# Side-chain replacements in a nanobody against a Citrus S-protein homolog

Target, an S-protein homolog from Citrus: MLLLSLIISSMCMMSNAVRRRQVNITNKVGKNVLVRCRSKNDDLHEHLLRNDQTYSFSFKHNIFRTTLFFCRFTWDDKLHCFNIYDAHRDACTNCNWSFFTDGPCLAETPKNKTTCFIYH

Starting nanobody (VHH): QVQLQESGGGLVQAGGSLRLSCAASRSISSFDGINWYRQPPGMQRELVATIYKDGTTNYADSVKGRFTISRDRARNTVYLQMNSLKPEDTGVYYCNAAEIDIARRYTTFYWGQGTQVTVSS

This is the structural model for those sequences.
Amino acid sequence: MLLLSLIISSMCMMSNAVRRRQVNITNKVGKNVLVRCRSKNDDLHEHLLRNDQTYSFSFKHNIFRTTLFFCRFTWDDKLHCFNIYDAHRDACTNCNWSFFTDGPCLAETPKNKTTCFIYH
Amino acid sequence: QVQLQESGGGLVQAGGSLRLSCAASRSISSFDGINWYRQPPGMQRELVATIYKDGTTNYADSVKGRFTISRDRARNTVYLQMNSLKPEDTGVYYCNAAEIDIARRYTTFYWGQGTQVTVSS
């Protein structure tokens, strides 16, 4: 009884921890940037980021659905778009993005690895 | 995984020379490019020199004619020869290797730890 309860509780806590994802998005453009990220079910609204500021959000990862967060980054009256999280592309549980003039970059594990993309 | 180790930094008087080395744990022929970046005190990291897979090179305007990037495939090492050094060349110098995935439209960078270069007047 007590041992089974502890096993079930541990499995539930591990399942919740494994299912949560966090995305951190740091502005490296050198200018103020308006950021708006959306998924199928969520609108995270506009955020003004100064250079070196970070915007963060989290969500539960669904093992059968493709989670996608699409973001618009606006500076100098120009739109730049990128899928900041794509469950098919991304394996990180704590995803550290920096977006530059030329594109967004993901800090990988090990910590000396960075993957950079082009805006859509 | 890929490891890059810089060496050859130090203190040198203006007008002097240093040669930086970047040793890779994987064949340097497997990368699309190898770069040297520098970060001056209180400033952002900036690109200094590139050597592409095909051996062509590119330099920042501030170092053209003074710096030379080269490679030794047998030793898996890339070099930055820095001549006629100026106090403005002071900073942490980073080696970086790039892999381009054209089909998926991304580039992966592997960074070294950096080596300090200080040019005194």

The site centers on the target's strand from Lys113 to Cys116, flanked by loop residues Asn112 and Phe117. The binder's CDR3 pairs with this strand through backbone hydrogen bonds, while its framework residues Val2 and Trp111 bond to target Asn112. Numbering is sequential along each chain, not by an antibody scheme.

All structures and outcomes here are in silico predictions, not measurements. Each variant is built on the incumbent, the best design so far, and succeeds it only by ranking higher.

## Leucine in place of Phe109

Problem. Binder Phe109 pairs its backbone with target Thr114 and rests against target Cys116. How does leucine compare?

Solution. The variant ranks lower, so the starting design stays. Leucine keeps the backbone bond but loses Cys116, which a flat ring probably reaches more easily.

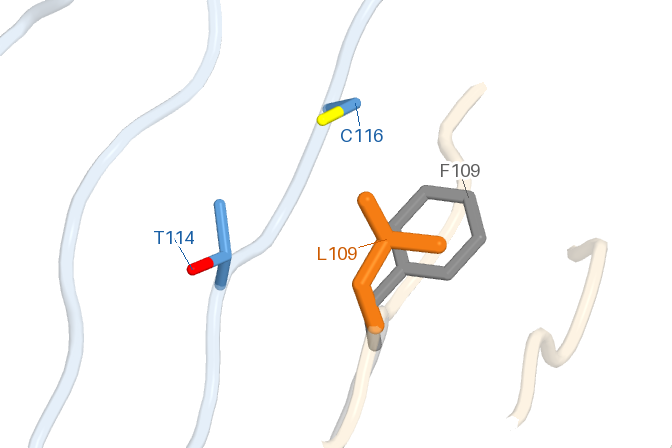
Leucine in place of Phe109 near target Thr114 and Cys116, with the old side chain gray, the new one orange and target residues blue. Dashes in these pictures mark polar contacts in a single prediction; the description keeps to bonds found in a majority of the models.

## Tryptophan in place of Tyr110

Problem. Binder Tyr110 lies against target Lys113. What does tryptophan do here?

Solution. It is predicted to strengthen binding, and the variant becomes the incumbent. The partner is still Lys113, whose long hydrocarbon stem the broader ring may cover better.

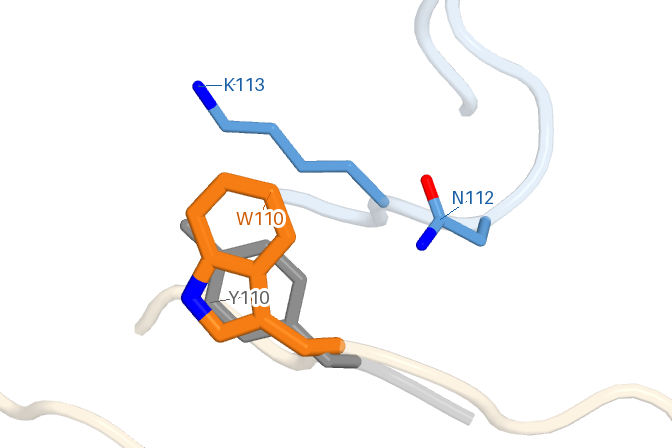
Tryptophan in place of Tyr110, with target Asn112 and Lys113.

## Glycine in place of Tyr106, glutamine in place of Trp110

Problem. Binder Tyr106 contacts target Thr115 and Phe117, and binder Trp110 contacts target Lys113. What follows from replacing both?

Solution. This variant ranks higher, and both replacements carry forward. Gly106 only grazes the target, while Gln110 still meets Lys113. Elsewhere, binder Arg104 gains contact with target Arg89 and a salt bridge to target Glu108, and framework Gln44 bonds to the backbone of target Lys28. Removing the tyrosine may let the loop settle differently, though neither replacement is isolated.

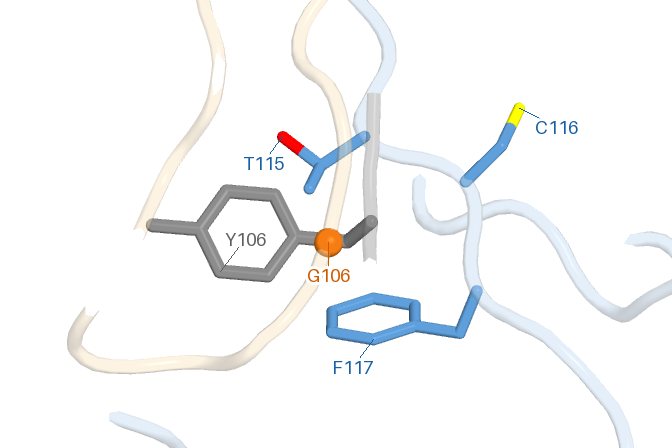
Glycine in place of Tyr106, with target Thr115, Cys116 and Phe117.

## Leucine in place of Gly106, histidine in place of Phe109

Problem. Binder Gly106 skims target Thr115, Cys116 and Phe117, while binder Phe109 engages target Thr114 and Cys116. How does the double replacement fare?

Solution. It ranks far lower. No reliable pose emerges, so contacts cannot explain the result or divide the blame.

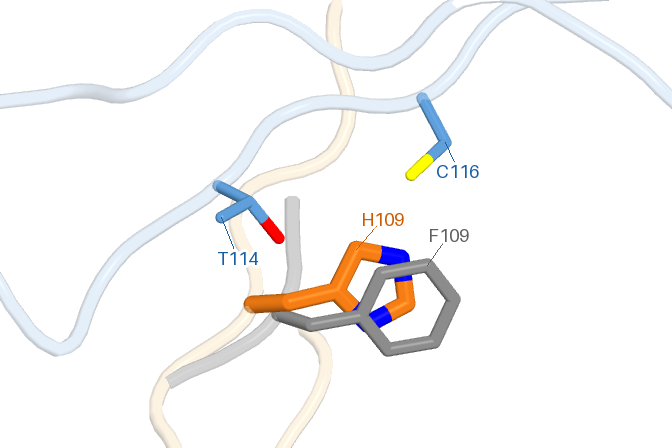
Histidine in place of Phe109 near target Thr114 and Cys116, with the variant laid onto the earlier design's pose.

## Leucine in place of Gly106

Problem. What if leucine alone replaces binder Gly106, which lightly brushes the target?

Solution. Predicted binding weakens. Leucine packs against target Thr115 and Phe117, but the pose shifts, and binder Gln110 and Trp111 gain contacts around target Asn112. Binder Arg104 loses target Arg89 and Glu108, and the binder's Gln44 bond disappears. A side chain at 106 seems to cost more elsewhere than it earns locally.

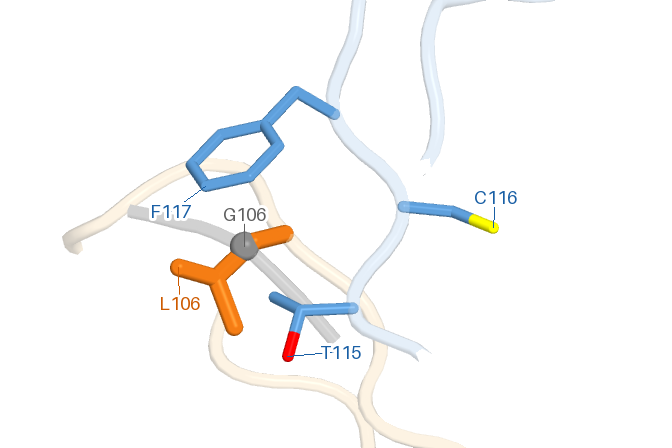
Leucine in place of Gly106, with target Thr115, Cys116 and Phe117.

## Histidine in place of Arg104, isoleucine in place of Thr108

Problem. Binder Arg104 lies against target Arg89, Thr115 and Phe117, hydrogen-bonds to Thr115 and forms the salt bridge with Glu108. Binder Thr108 touches target Lys113 and also bonds to Thr115. What do histidine and isoleucine change?

Solution. Together they are predicted to be very harmful. His104 retains only Arg89, and Ile108 packs against Lys113 and Thr115 without a hydrogen bond. Histidine's shorter reach and weak charge are plausible causes, but the two effects are entangled.

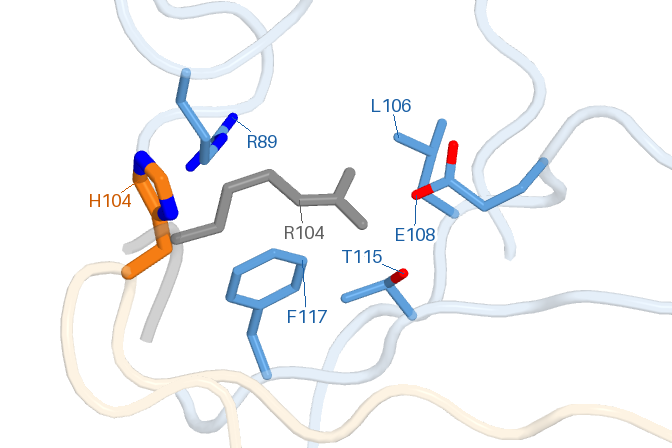
Histidine in place of Arg104, with target Arg89, Leu106, Glu108, Thr115 and Phe117.

## Arginine in place of Gly106, tyrosine in place of Gln110

Problem. Binder Gly106 has little target contact, and binder Gln110 leans on target Lys113. How do arginine and tyrosine rank?

Solution. The pair ranks far lower. Arg106 meets target Thr115 and Phe117, Tyr110 keeps Lys113, and binder Val2 and Arg105 gain hydrogen bonds. Yet binder Arg104 and Gln44 lose the same contacts as with leucine at 106, which casts suspicion on that position.

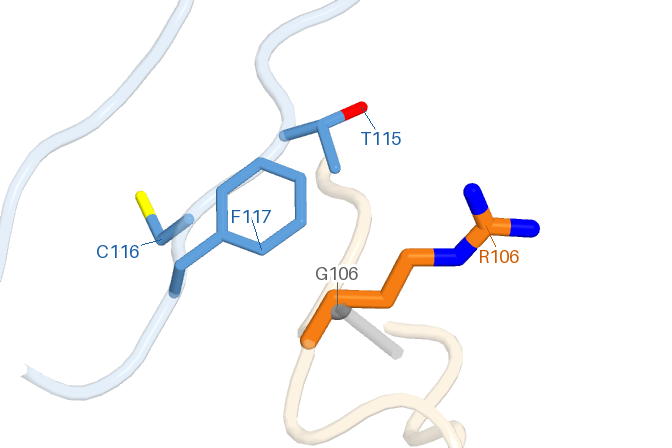
Arginine in place of Gly106, with target Thr115, Cys116 and Phe117.

## Tyrosine in place of Arg104

Problem. Binder Arg104 spans target Arg89, Glu108, Thr115 and Phe117. What is the effect of tyrosine alone?

Solution. It is predicted to weaken binding greatly. Tyr104 keeps only Arg89, and the binder's Gln44 bond is lost, though its Trp111 gains packing against target Asn112. This single replacement shows that Arg104 matters, probably because it combines a long stem for packing with a positive tip for Glu108.

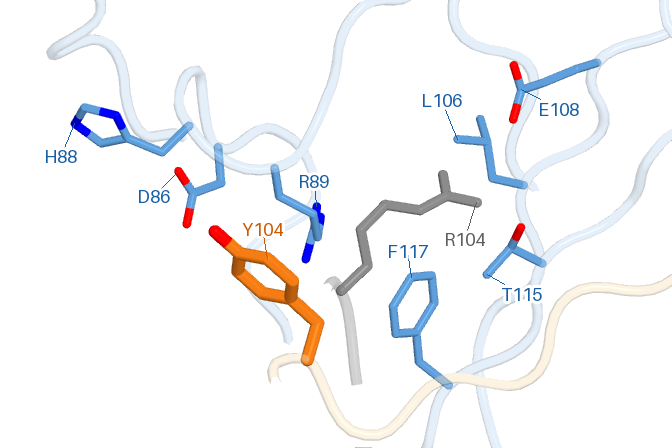
Tyrosine in place of Arg104, with target residues including Arg89, Glu108, Thr115 and Phe117.

## Glycine in place of Thr107

Problem. Binder Thr107 pairs with target Cys116, backbone to backbone. How does glycine behave here?

Solution. The variant falls far below the incumbent and yields no dependable pose. With no contacts to read, one guess is that consecutive glycines at 106 and 107 leave the segment too flexible to pair as a strand.

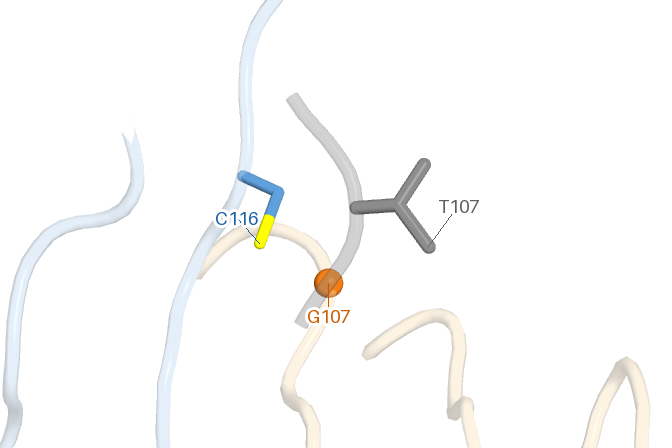
Glycine in place of Thr107 near target Cys116, with the variant laid onto the earlier design's pose.

## Tyrosine in place of Arg105, asparagine in place of Gly106

Problem. Binder Arg105 just brushes target Phe117, and binder Gly106 makes similarly faint contact. What comes of replacing them?

Solution. Predicted binding weakens sharply. Tyr105 only skims the target, while Asn106 packs against target Thr115 and Phe117. The gains around target Asn112 and the losses at binder Arg104 and Gln44 repeat those with leucine at 106. Occupying that position looks costly whatever the chemistry, although Tyr105 may contribute.

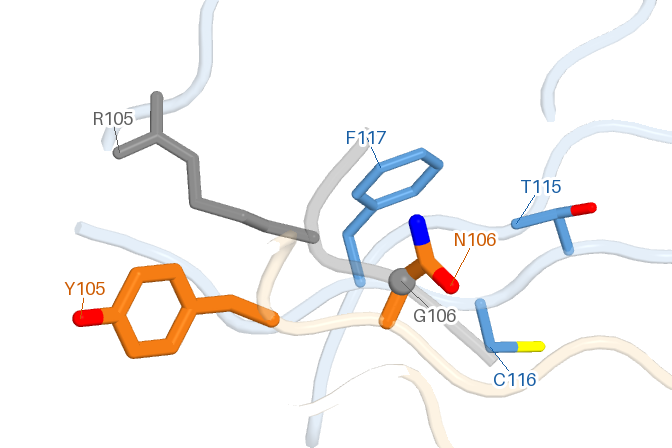
Asparagine in place of Gly106 and tyrosine in place of Arg105, with target Thr115, Cys116 and Phe117.

## Serine in place of Arg104, histidine in place of Thr108

Problem. Binder Arg104 holds the salt bridge and, like binder Thr108, bonds to target Thr115. Where do serine and histidine place the variant?

Solution. It ranks far lower and adopts a different pose. Ser104 has no lasting target contact, and His108 merely grazes target Asn112. Losing both grips on Thr115 along with the salt bridge may unseat the loop.

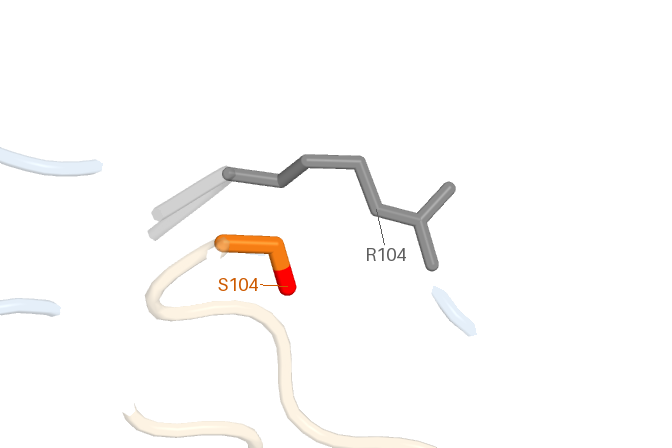
Serine in place of Arg104, with the old binder laid onto the new pose and no target residue close enough to draw.

## Tyrosine in place of Arg104, valine in place of Thr108

Problem. Binder Arg104 reaches target Glu108, Thr115 and their neighbors, while binder Thr108 contacts target Lys113 and Thr115. How do tyrosine and valine combine?

Solution. The predicted harm is large. Tyr104 again keeps only target Arg89, and Val108 packs against Lys113 and Thr115. Since tyrosine alone is so costly, the result says little about valine.

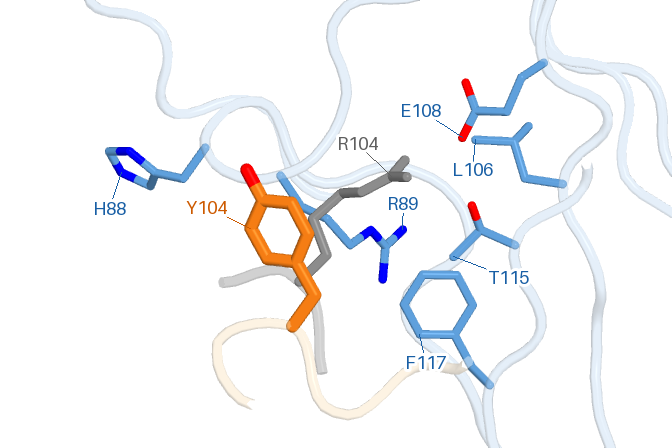
Tyrosine in place of Arg104, with target residues including Arg89, Glu108, Thr115 and Phe117.

## Histidine in place of Phe109, tryptophan in place of Gln110

Problem. Binder Phe109 engages target Thr114 and Cys116, and binder Gln110 contacts target Lys113. What does this pair of replacements do?

Solution. It is predicted to be helpful, and both enter the incumbent. His109 preserves phenylalanine's contacts, Trp110 covers target Pro110 as well as Lys113, and binder Val2 regains its bond to target Asn112. The broad ring against proline and lysine is a likely contributor, consistent with tryptophan's earlier gain, but histidine's share is unknown.

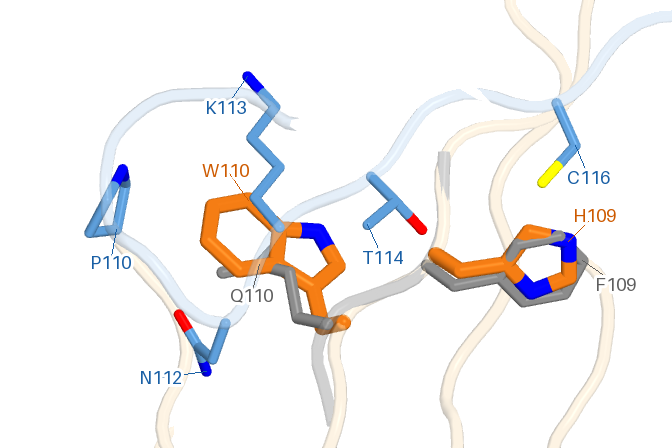
Histidine in place of Phe109 and tryptophan in place of Gln110, with target Pro110, Asn112, Lys113, Thr114 and Cys116.

## Tyrosine in place of Arg104, leucine in place of Thr108

Problem. Binder Arg104 still bridges to target Glu108, and it and binder Thr108 both bond to target Thr115. How do tyrosine and leucine fare in this incumbent?

Solution. They rank far lower, with no trustworthy pose to inspect. The drop fits the other variants lacking Arg104, leaving leucine's role unresolved.

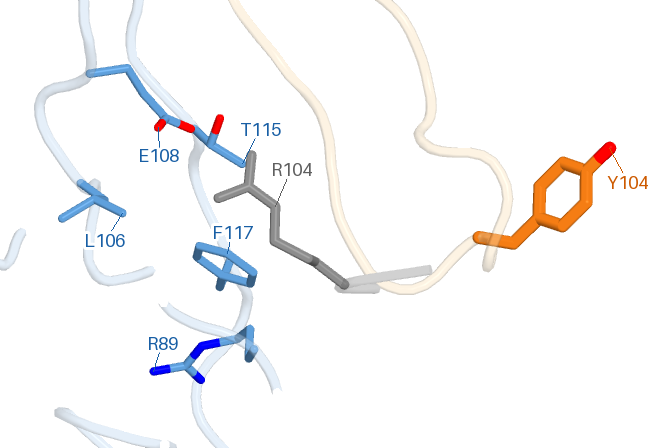
Tyrosine in place of Arg104 near target Arg89, Glu108, Thr115 and Phe117, with the variant laid onto the earlier design's pose.

## Leucine in place of Thr107

Problem. Binder Thr107 makes a backbone hydrogen bond with target Cys116. What difference does leucine make?

Solution. The ranking is about the same, so threonine stays. The backbone bond survives, although binder His109 loses its contact with Cys116. Set beside the glycine result, this suggests that 107 needs a side chain to steady the backbone, but not specifically threonine's.

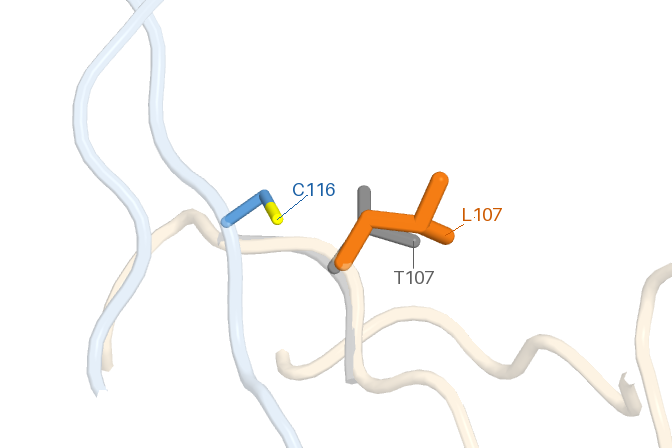
Leucine in place of Thr107, with target Cys116.

## Leucine in place of Arg105, serine in place of Thr108

Problem. Binder Arg105 grazes target Phe117, while binder Thr108 touches target Lys113 and bonds to Thr115. What happens with leucine and serine?

Solution. The variant ranks lower. Leu105 remains peripheral, and Ser108 keeps the hydrogen bond but loses Lys113. Binder Trp110 loses target Pro110, and binder Arg104 comes near the like-charged Lys113. Threonine's missing methyl group may be responsible, though Leu105 cannot be excluded.

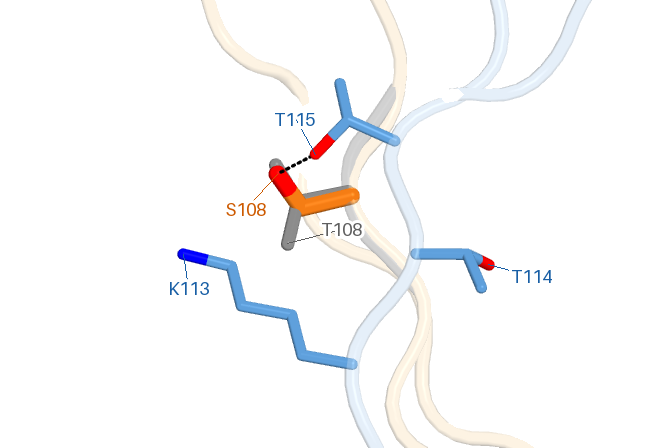
Serine in place of Thr108, with target Lys113, Thr114 and Thr115.

## Valine in place of Thr108

Problem. Binder Thr108 both packs against target Lys113 and hydrogen-bonds to target Thr115. How does valine alone compare?

Solution. It is predicted to be harmless but brings no clear gain, so the incumbent stands. Valine gives up the hydrogen bond and packs against both residues. Its threonine-like shape appears to be enough.

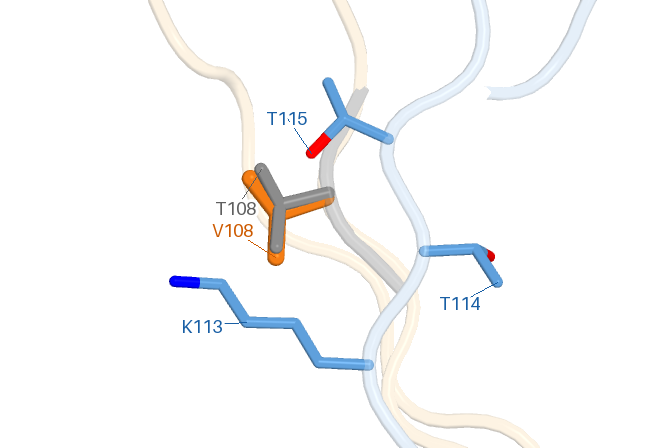
Valine in place of Thr108, with target Lys113, Thr114 and Thr115.

## What this target wants

The best design has glycine in place of Tyr106, histidine in place of Phe109 and tryptophan in place of Tyr110. It ranks far higher than the start, and its interface is confidently predicted.

Final nanobody: QVQLQESGGGLVQAGGSLRLSCAASRSISSFDGINWYRQPPGMQRELVATIYKDGTTNYADSVKGRFTISRDRARNTVYLQMNSLKPEDTGVYYCNAAEIDIARRGTTHWWGQGTQVTVSS

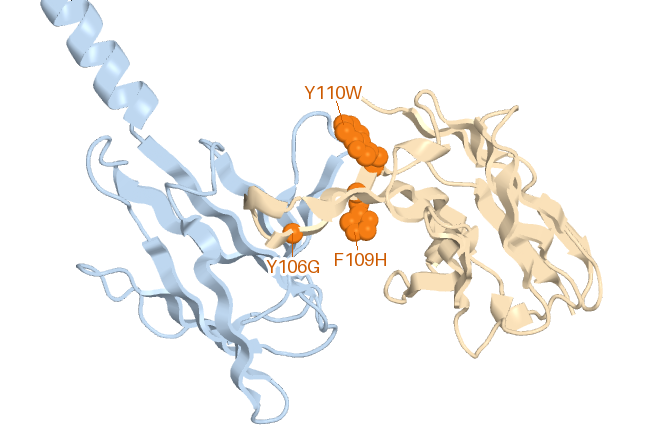
The whole final complex, with the target pale blue, the binder pale orange and side chains that differ from the start as orange spheres.

The predictions favor a binder whose backbone at 107, 109 and 111 pairs with target Cys116, Thr114 and Asn112. They favor arginine at binder position 104, long and charged enough to pack across the site and reach target Glu108, and glycine at 106, which seems to allow that arrangement.

Further along the binder, 107 accepts threonine or leucine, and 108 suits a small branched side chain, threonine or valine, against target Lys113 and Thr115. The higher-ranking designs have a ring at 109, phenylalanine or histidine, and the best has tryptophan at 110 over target Pro110 and Lys113.

The predictions argue against replacing binder Arg104, adding a side chain at 106, or using glycine at 107 or leucine at 109. A new local contact appears to be a poor trade when it displaces the arginine's network.